User: An exposed phenylalanine sits beside a serine at the start of a helix in my target, a carrier domain-containing protein from Eubacterium sp. My binder is an antibody Fv, numbered sequentially along each chain.

Target: MDKIYDILRRIKDMEYSEETKLFSSGIMDSFDMVMLVNLLMDEYKIKVSPAHINLENFDTPKKINDYLSRRSPLPLNQV

Starting binder: VH: EVQLQESGTELVKPGASVKISCKASGYTFTGYEIHWVKQRPEQGLEWIGYINMLSGRTKYNEKFKVKATLTADQSSSTAYMQLNSLTSEDSAVYFCKRWPILEVFTYYWGQGTTLTVSS VL: DIELTQSPSSLSASLGGKVTITCKASQDAYIYFGWYQHKPGKGPRLLIHYADRLYPGIPSRFRGSGSGRDYSFSISNLEGGDIATYYCLQLERGPTFGGGTKLEIK

Computed backbone of the complex, before any changes:
Amino acid sequence: MDKIYDILRRIKDMEYSEETKLFSSGIMDSFDMVMLVNLLMDEYKIKVSPAHINLENFDTPKKINDYLSRRSPLPLNQV
Amino acid sequence: EVQLQESGTELVKPGASVKISCKASGYTFTGYEIHWVKQRPEQGLEWIGYINMLSGRTKYNEKFKVKATLTADQSSSTAYMQLNSLTSEDSAVYFCKRWPILEVFTYYWGQGTTLTVSS
Amino acid sequence: DIELTQSPSSLSASLGGKVTITCKASQDAYIYFGWYQHKPGKGPRLLIHYADRLYPGIPSRFRGSGSGRDYSFSISNLEGGDIATYYCLQLERGPTFGGGTKLEIK
């Protein structure tokens, strides 16, 4: 969780909680989402499938943490 | 199905201002950014900026910060772009485009508004 | 802002042939890079998104590749319907577009 908050503060410097609505609230825009995914991939050394980029996985810090803790295989045609 | 309807073609004189509208329909509650793009044959496509239809938040391409003002009327689902101090360089086709916040490569485009600035 | 230098500005090729278009970005664009087709009288059509993934419904003869600053787009087995202008697009630091490549087929 601390790593996720550090990444989020780099995008938009504010206080976050586990339940802060990032995108559905309008706090973050589509460019912030692009930056978030790039930073998560770099920091966690993972690939994020475009199909997984949605509100269910990304709209709160808790959802992002839960997504990262689940193994989400990328389509084989990307390797 | 998402639909964007832009206001009609404009012919204006140098120094004037114009306000172009973009009415959105058929969209869900999420992904409320309306983006504006300028098209000229020799210049290609240029991104102007966006407005978030829910919050009113705007962002502008630095080149257009003085030229363009983006506003929205959430109750009518209509976004507006005002272009100020018009010159011949502003003659172009202007597209509004809806980008869902989490589906950034979508292609929900308006039909385009042709602006001609002539003396 | 990330500037995209698209080349060539125009191409001429034969039916059944292959063409390749490139874009160089001034900064890293990661996976938020795409390719559009634009025909007169029609809205832009997304062909490739996330640098190398086909948009649903697009034939596999269209291909994208690249990462970082260097991106390529190719069309194999060229058809008359491929006559169009093609644009690269990046979304990393606000959308910017390449200058376009006008494709003609003999």

Reply: The structures and outcomes here are computed, and experiments might show something different. I label binder residues heavy or light; all others belong to the target.

User: Does swapping heavy glutamate 33 to asparagine strengthen or weaken the complex?

Reply: It is predicted to weaken it. Heavy Glu33 hydrogen-bonds to Ser30 and its backbone, which may outweigh sitting near the like-charged Asp29. The shorter asparagine may not reach, though its placement is uncertain. The starting design remains the running best.

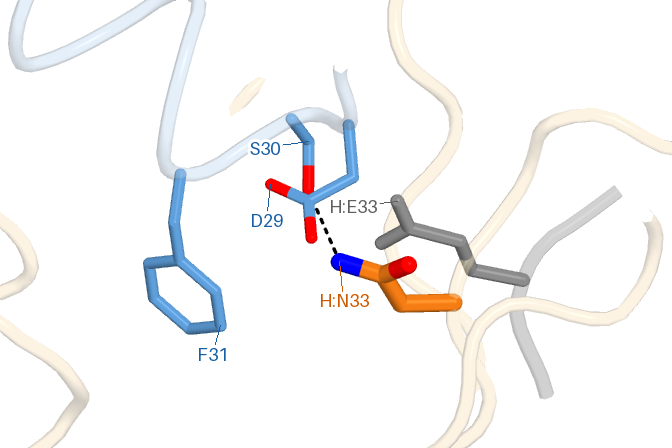
Heavy glutamate 33 to asparagine near Asp29, Ser30 and Phe31, with the old side chain gray, the new one orange and the target blue. In every panel, a dashed line is a polar contact in that particular model; the text follows the consensus of the predictions, so the two can differ.

User: Claim: a candidate with heavy glutamate 33 to tyrosine, arginine 57 to tryptophan, lysine 59 to serine and leucine 102 to isoleucine binds about as well as the running best. True or false?

Reply: False; predicted binding is worse. The original residues supply bonds to Ser30, salt bridges to Asp29 and Asp32, and packing around Phe23 and Met33. With no reliable pose, no single swap can be blamed.

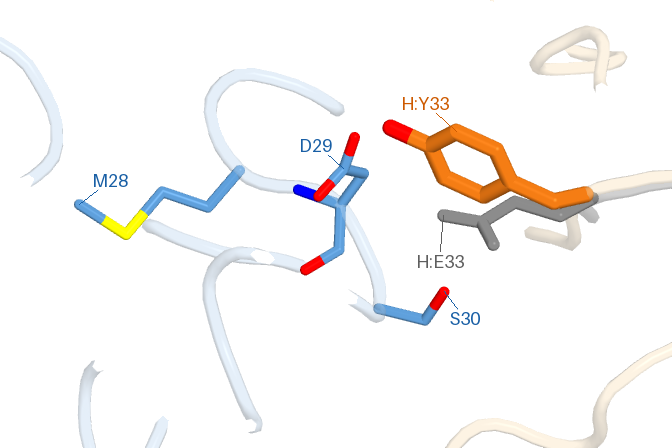
Heavy glutamate 33 to tyrosine near Asp29 and Ser30, laid onto the earlier design's pose.

User: Is the grip tighter or looser with heavy arginine 57 to tryptophan plus light tyrosine 32 to methionine, tyrosine 50 to phenylalanine and proline 95 to phenylalanine?

Reply: Looser, the predictions say. This gives up the arginine's salt bridges and alters residues resting on Val34, Pro50 and Phe31. The new contacts are too uncertain to explain the loss.

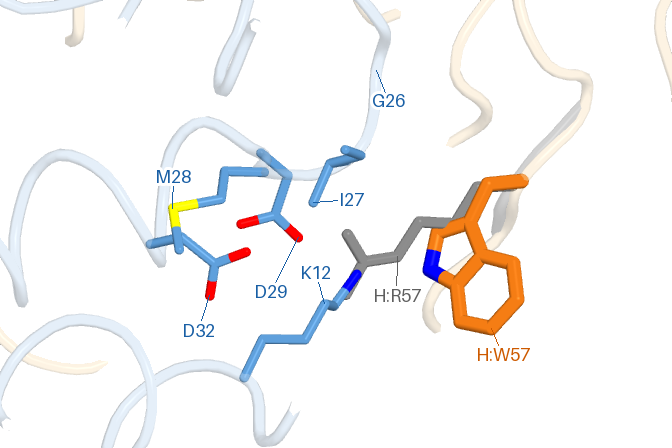
Heavy arginine 57 to tryptophan near Lys12, Asp29 and Asp32.

User: Does the candidate with light tyrosine 32 to tryptophan lose affinity?

Reply: No, it gains predicted affinity and becomes the running best. Tryptophan keeps the packing on Val34, Val37 and Asn38 and adds a hydrogen bond to Asn38, although heavy Arg57 loses its bond to Ile27. A broad ring with a donor seems to suit this greasy helix face with its polar edge.

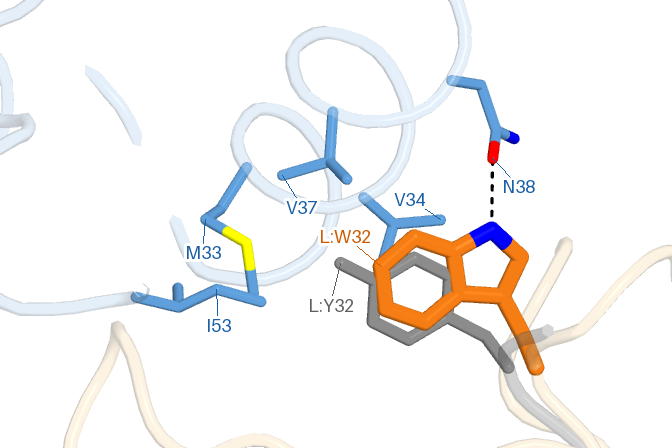
Light tyrosine 32 to tryptophan near Val34, Val37 and Asn38.

User: Evaluate heavy glycine 31 to valine with tryptophan 99 to glutamine.

Reply: Predicted affinity increases, and both are kept. Heavy Gly31 only grazes Phe23, whereas valine packs on Ser24. Glutamine replaces a ring lacking steady contact and hydrogen-bonds to Ser30. Heavy Arg57 also regains its Ile27 bond. Either swap could be responsible.

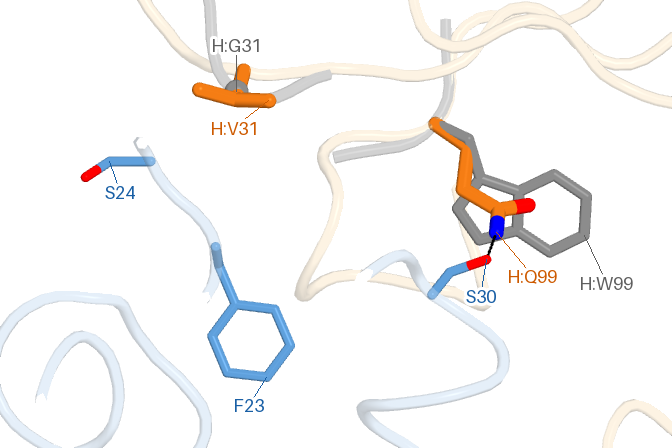
Heavy tryptophan 99 to glutamine and glycine 31 to valine near Phe23, Ser24 and Ser30.

User: Does light tyrosine 50 to arginine strengthen or weaken the complex?

Reply: It weakens the modelled complex. Arginine still meets Pro50, adding Ser49 and a bond to the Val48 backbone, but light Arg53 leaves Pro50. Perhaps a flat ring suits proline better, or the two arginines repel.

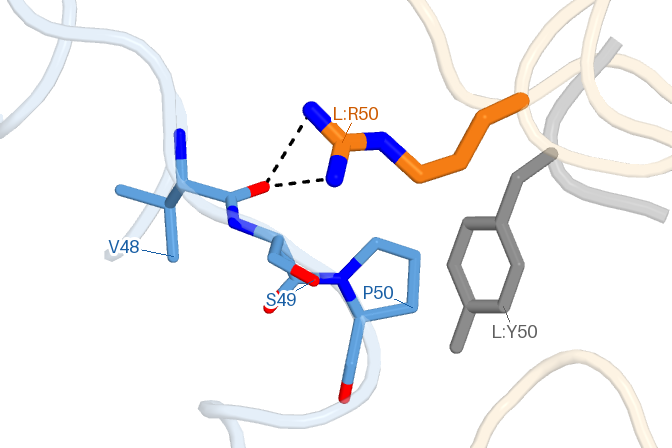
Light tyrosine 50 to arginine near Val48, Ser49 and Pro50.

User: Claim: heavy valine 31 to tyrosine with tyrosine 50 to glycine leaves binding about equal. True or false?

Reply: True, as computed, so neither is kept. The new tyrosine reaches Leu55 as well as Ser24. Glycine forfeits a hydrogen bond to Asp29 and packing on Phe31, which heavy His35 now touches. Gains and losses may cancel.

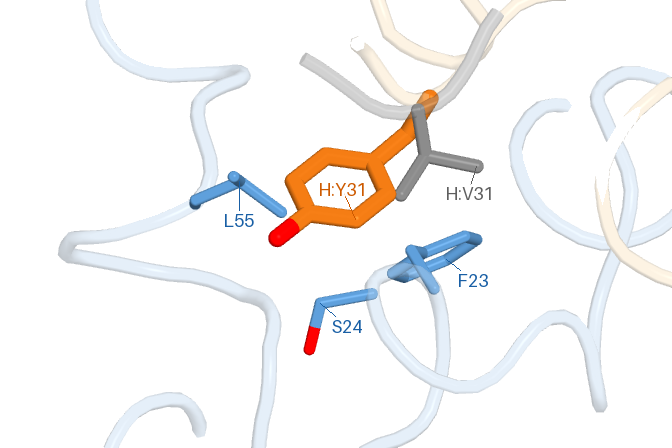
Heavy valine 31 to tyrosine near Phe23, Ser24 and Leu55.

User: Does heavy valine 104 to proline tighten or loosen the grip?

Reply: Neither; the predicted grip is essentially unchanged, and valine stays. Both small nonpolar side chains lie against Met33.

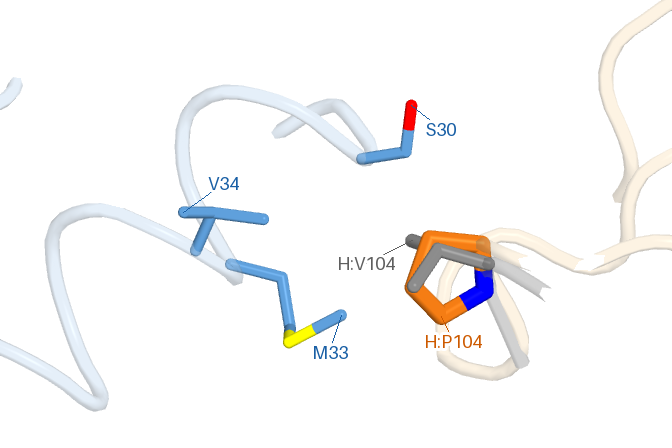
Heavy valine 104 to proline near Ser30, Met33 and Val34.

User: Is affinity lost with heavy lysine 59 to tyrosine, glutamine 99 to leucine and isoleucine 101 to leucine, plus light tryptophan 32 to leucine?

Reply: Yes, predicted affinity falls steeply. The new side chains cannot reproduce the Asp29 salt bridge or the side-chain bonds to Ser30 and Asn38. That is a plausible cause, but the candidate has no dependable pose.

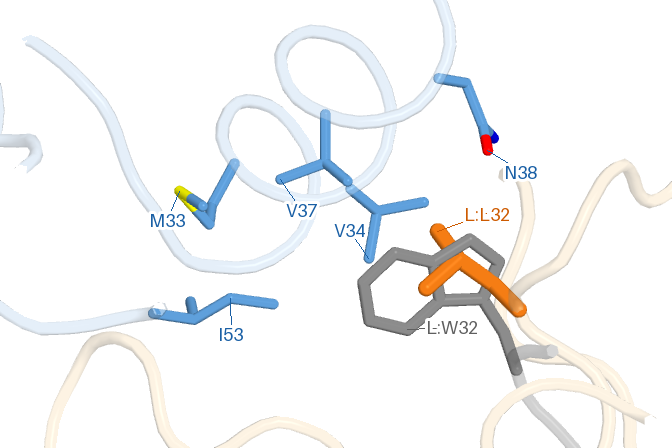
Light tryptophan 32 to leucine near Met33, Val34, Val37 and Asn38.

User: Evaluate heavy arginine 57 to leucine.

Reply: There is no discernible effect on predicted affinity, so arginine stays. Leucine merely brushes Gly26. Losing the Ile27 backbone bond may be offset by removing a positive charge near Lys12.

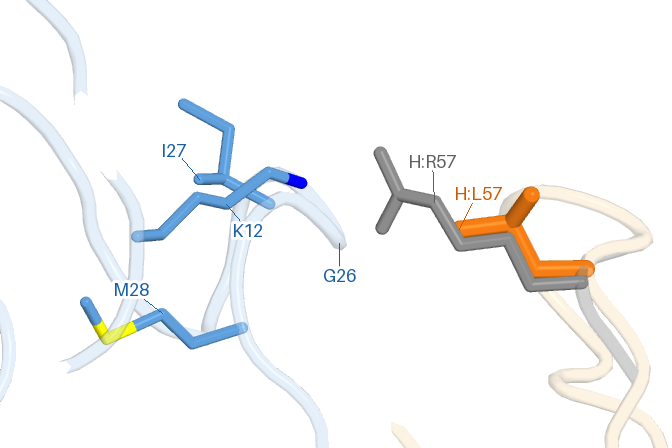
Heavy arginine 57 to leucine near Lys12, Gly26 and Ile27.

User: Does light arginine 53 to aspartate strengthen or weaken the complex?

Reply: Neither, by prediction, and it is not kept. Packing on Pro50 dwindles to a graze and the charge reverses, suggesting that this position contributes little.

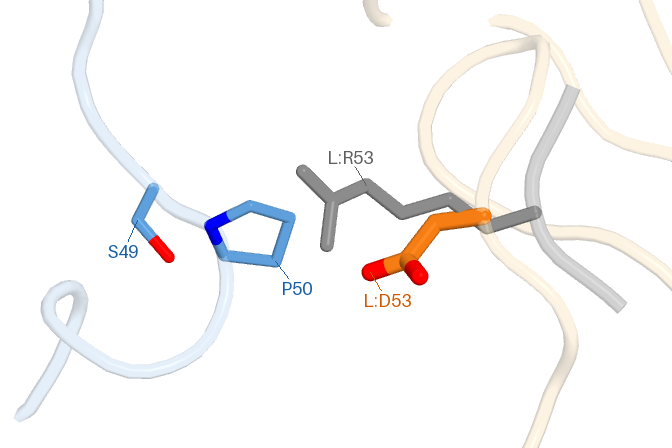
Light arginine 53 to aspartate near Ser49 and Pro50.

User: Claim: heavy serine 55 to asparagine and isoleucine 101 to tyrosine, with light tryptophan 32 to serine and glutamate 92 to glutamine, leave binding about equal. True or false?

Reply: False; modelled binding is worse. Serine hardly reaches Val34, surrendering the tryptophan's broad packing and Asn38 bond. Heavy Tyr101 keeps Phe23 but loses Asp29, heavy Asn55 only skims the target, and light Gln92 still bonds to Asn38. The missing tryptophan is the likeliest cause, though it is not isolated.

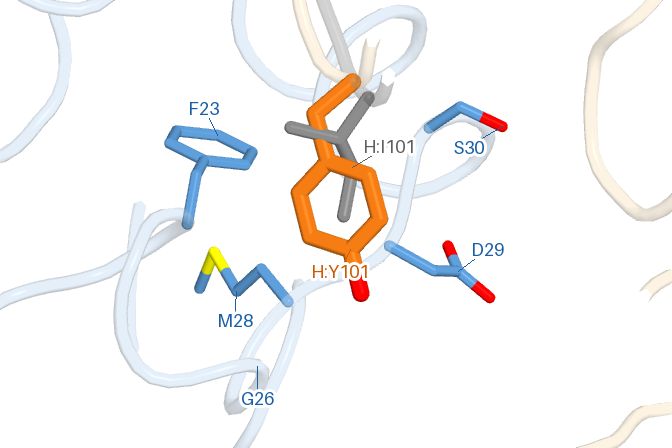
Heavy isoleucine 101 to tyrosine near Phe23, Asp29 and Ser30.

User: Is the grip tighter or looser with heavy glutamate 33 to isoleucine and tyrosine 50 to lysine?

Reply: It is expected to be looser. The new lysine forms a salt bridge with Asp29, but heavy Lys59 loses its own. Isoleucine packs on Asp29 without the glutamate's bonds to Ser30. The candidate thus seems to trade one bridge for another while giving up hydrogen bonds.

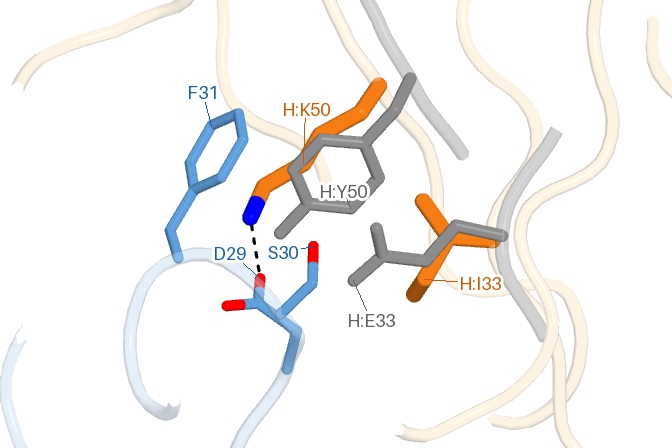
Heavy tyrosine 50 to lysine and glutamate 33 to isoleucine near Asp29, Ser30 and Phe31.

User: Does light isoleucine 31 to tyrosine cost affinity?

Reply: No, computed affinity rises, giving a new running best. Isoleucine has no lasting contact by now, while tyrosine packs on Met41 and Pro50 and hydrogen-bonds to the Val48 backbone. Its length and polar tip probably bridge the gap. Light Tyr30 also gains a bond to Asp42, and light Trp32 reaches Ile53.

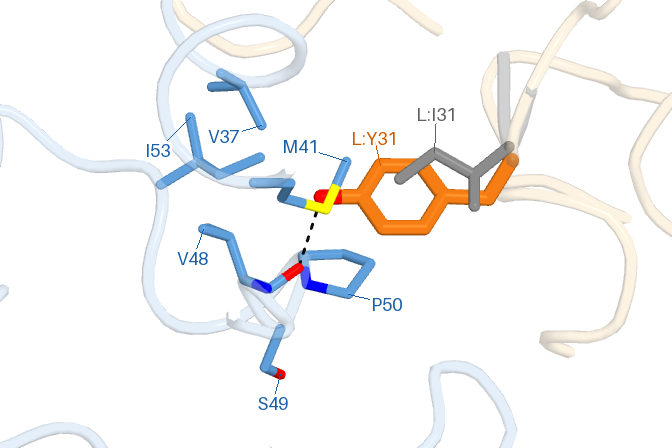
Light isoleucine 31 to tyrosine near Met41, Val48 and Pro50.

User: Evaluate heavy arginine 57 to lysine, glutamate 103 to glutamine and valine 104 to proline, with light glutamate 92 to valine.

Reply: Predicted affinity increases, and all four carry forward. Lysine bonds to the backbone of Gly26 instead of Ile27. Glutamine bonds to the Ile53 backbone, where glutamate had no steady contact, and proline settles on Met33. Light Val92 gives up a bond to Asn38. Removing two negative charges may help near this acid-bearing surface, but the credit cannot be divided.

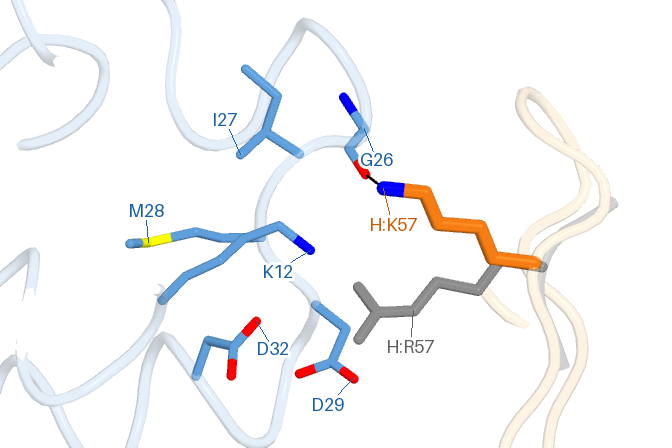
Heavy arginine 57 to lysine near Lys12, Gly26 and Ile27.

User: Do heavy valine 31 to tryptophan, tyrosine 50 to arginine and leucine 102 to glycine, with light tyrosine 31 to leucine, strengthen or weaken the complex?

Reply: They weaken it greatly in the predictions. Tryptophan adds Leu55 and arginine forms a salt bridge with Asp29. However, glycine loses leucine's packing on Phe23, Met33, Asn54 and Leu55, and light Leu31 loses the tyrosine's hold around Met41, Val48 and Pro50. Uncovering both patches probably outweighs the additions.

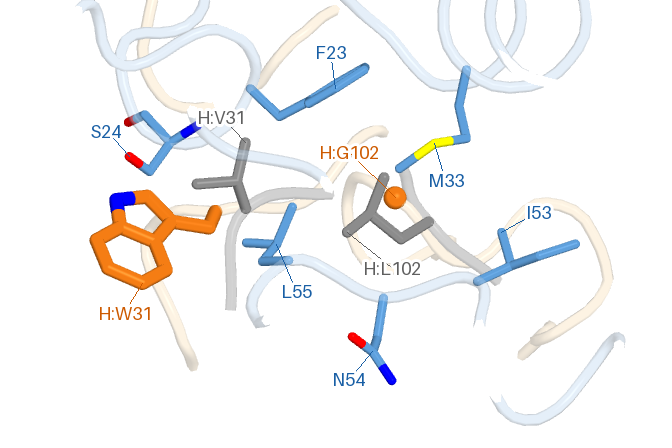
Heavy leucine 102 to glycine and valine 31 to tryptophan near Phe23, Ser24, Met33 and Leu55.

User: Claim: heavy threonine 106 to aspartate with light arginine 53 to leucine leaves binding about equal. True or false?

Reply: True, as modelled, and neither is kept. Heavy position 106 makes no steady contact either way. Leucine only brushes Pro50, again suggesting that the arginine's packing matters little.

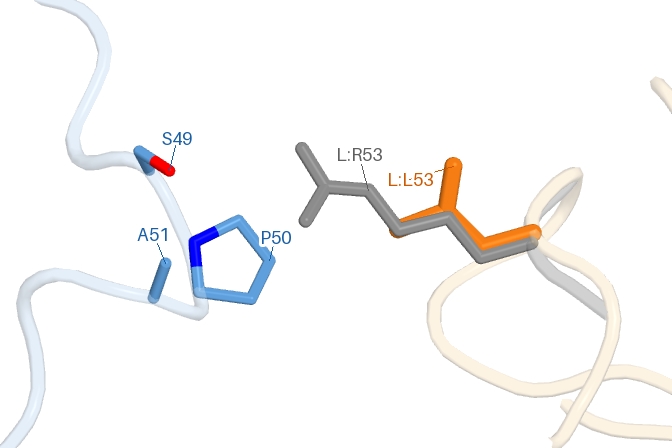
Light arginine 53 to leucine near Ser49, Pro50 and Ala51.

User: Does heavy serine 55 to threonine tighten or loosen the grip?

Reply: Neither, by prediction, so serine stays. It has no regular contact, and threonine just skims Ser25 and Gly26, probably too lightly to matter.

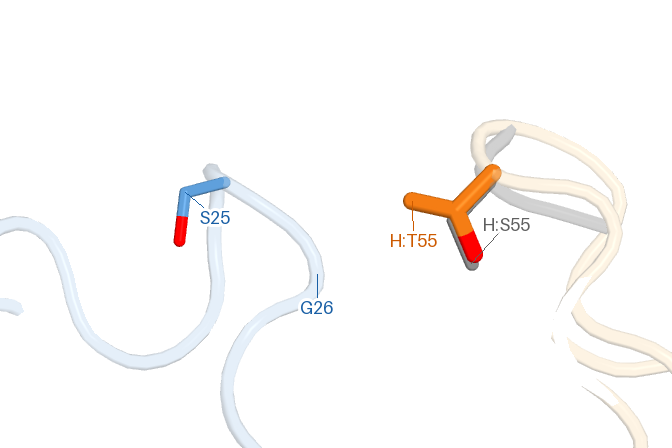
Heavy serine 55 to threonine near Ser25 and Gly26.

User: Which design comes out best, and what does this target want?

Reply: The best carries heavy Val31, Lys57, Gln99, Gln103 and Pro104 with light Tyr31, Trp32 and Val92. Its predicted binding is far better than the start's, and its interface is confidently modelled.

Final binder: VH: EVQLQESGTELVKPGASVKISCKASGYTFTVYEIHWVKQRPEQGLEWIGYINMLSGKTKYNEKFKVKATLTADQSSSTAYMQLNSLTSEDSAVYFCKRQPILQPFTYYWGQGTTLTVSS VL: DIELTQSPSSLSASLGGKVTITCKASQDAYYWFGWYQHKPGKGPRLLIHYADRLYPGIPSRFRGSGSGRDYSFSISNLEGGDIATYYCLQLVRGPTFGGGTKLEIK

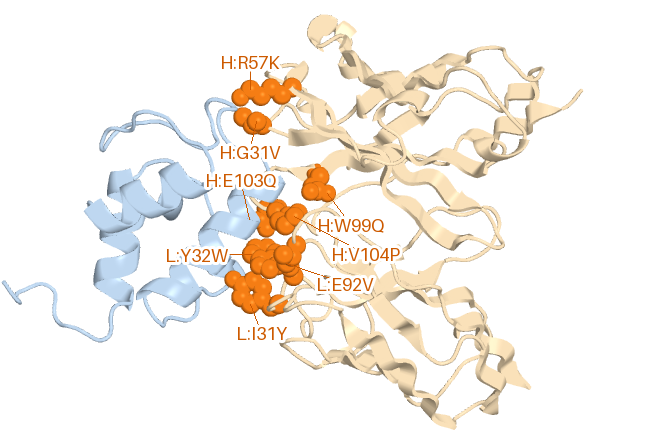
The whole final complex, with the target pale blue, the binder pale orange and side chains that differ from the start as orange spheres.

The predictions favor large aromatics with hydrogen-bonding groups on the light chain: Trp32 against the target's Met33, Val34, Val37 and Asn38, and Tyr31 across Met41, Val48 and Pro50. Each helps as a single swap. At light position 50, they prefer tyrosine to arginine.

On the heavy chain, they favor polar partners for the target's Ser30, namely Glu33 and Gln99, and a positive Lys59 facing Asp29. Nonpolar Ile101 and Leu102 cover Phe23, while heavy His35, Trp47, Tyr50 and Lys59 surround the exposed Phe31 with light Pro95. Evidence for these positions comes mostly from grouped swaps or contacts alone.

Heavy positions 55, 57 and 104 and light position 53 appear tolerant. The predictions argue against replacing heavy Glu33, shrinking light Tyr31, light Trp32 or heavy Leu102, or pursuing a new salt bridge at the expense of existing packing and hydrogen bonds.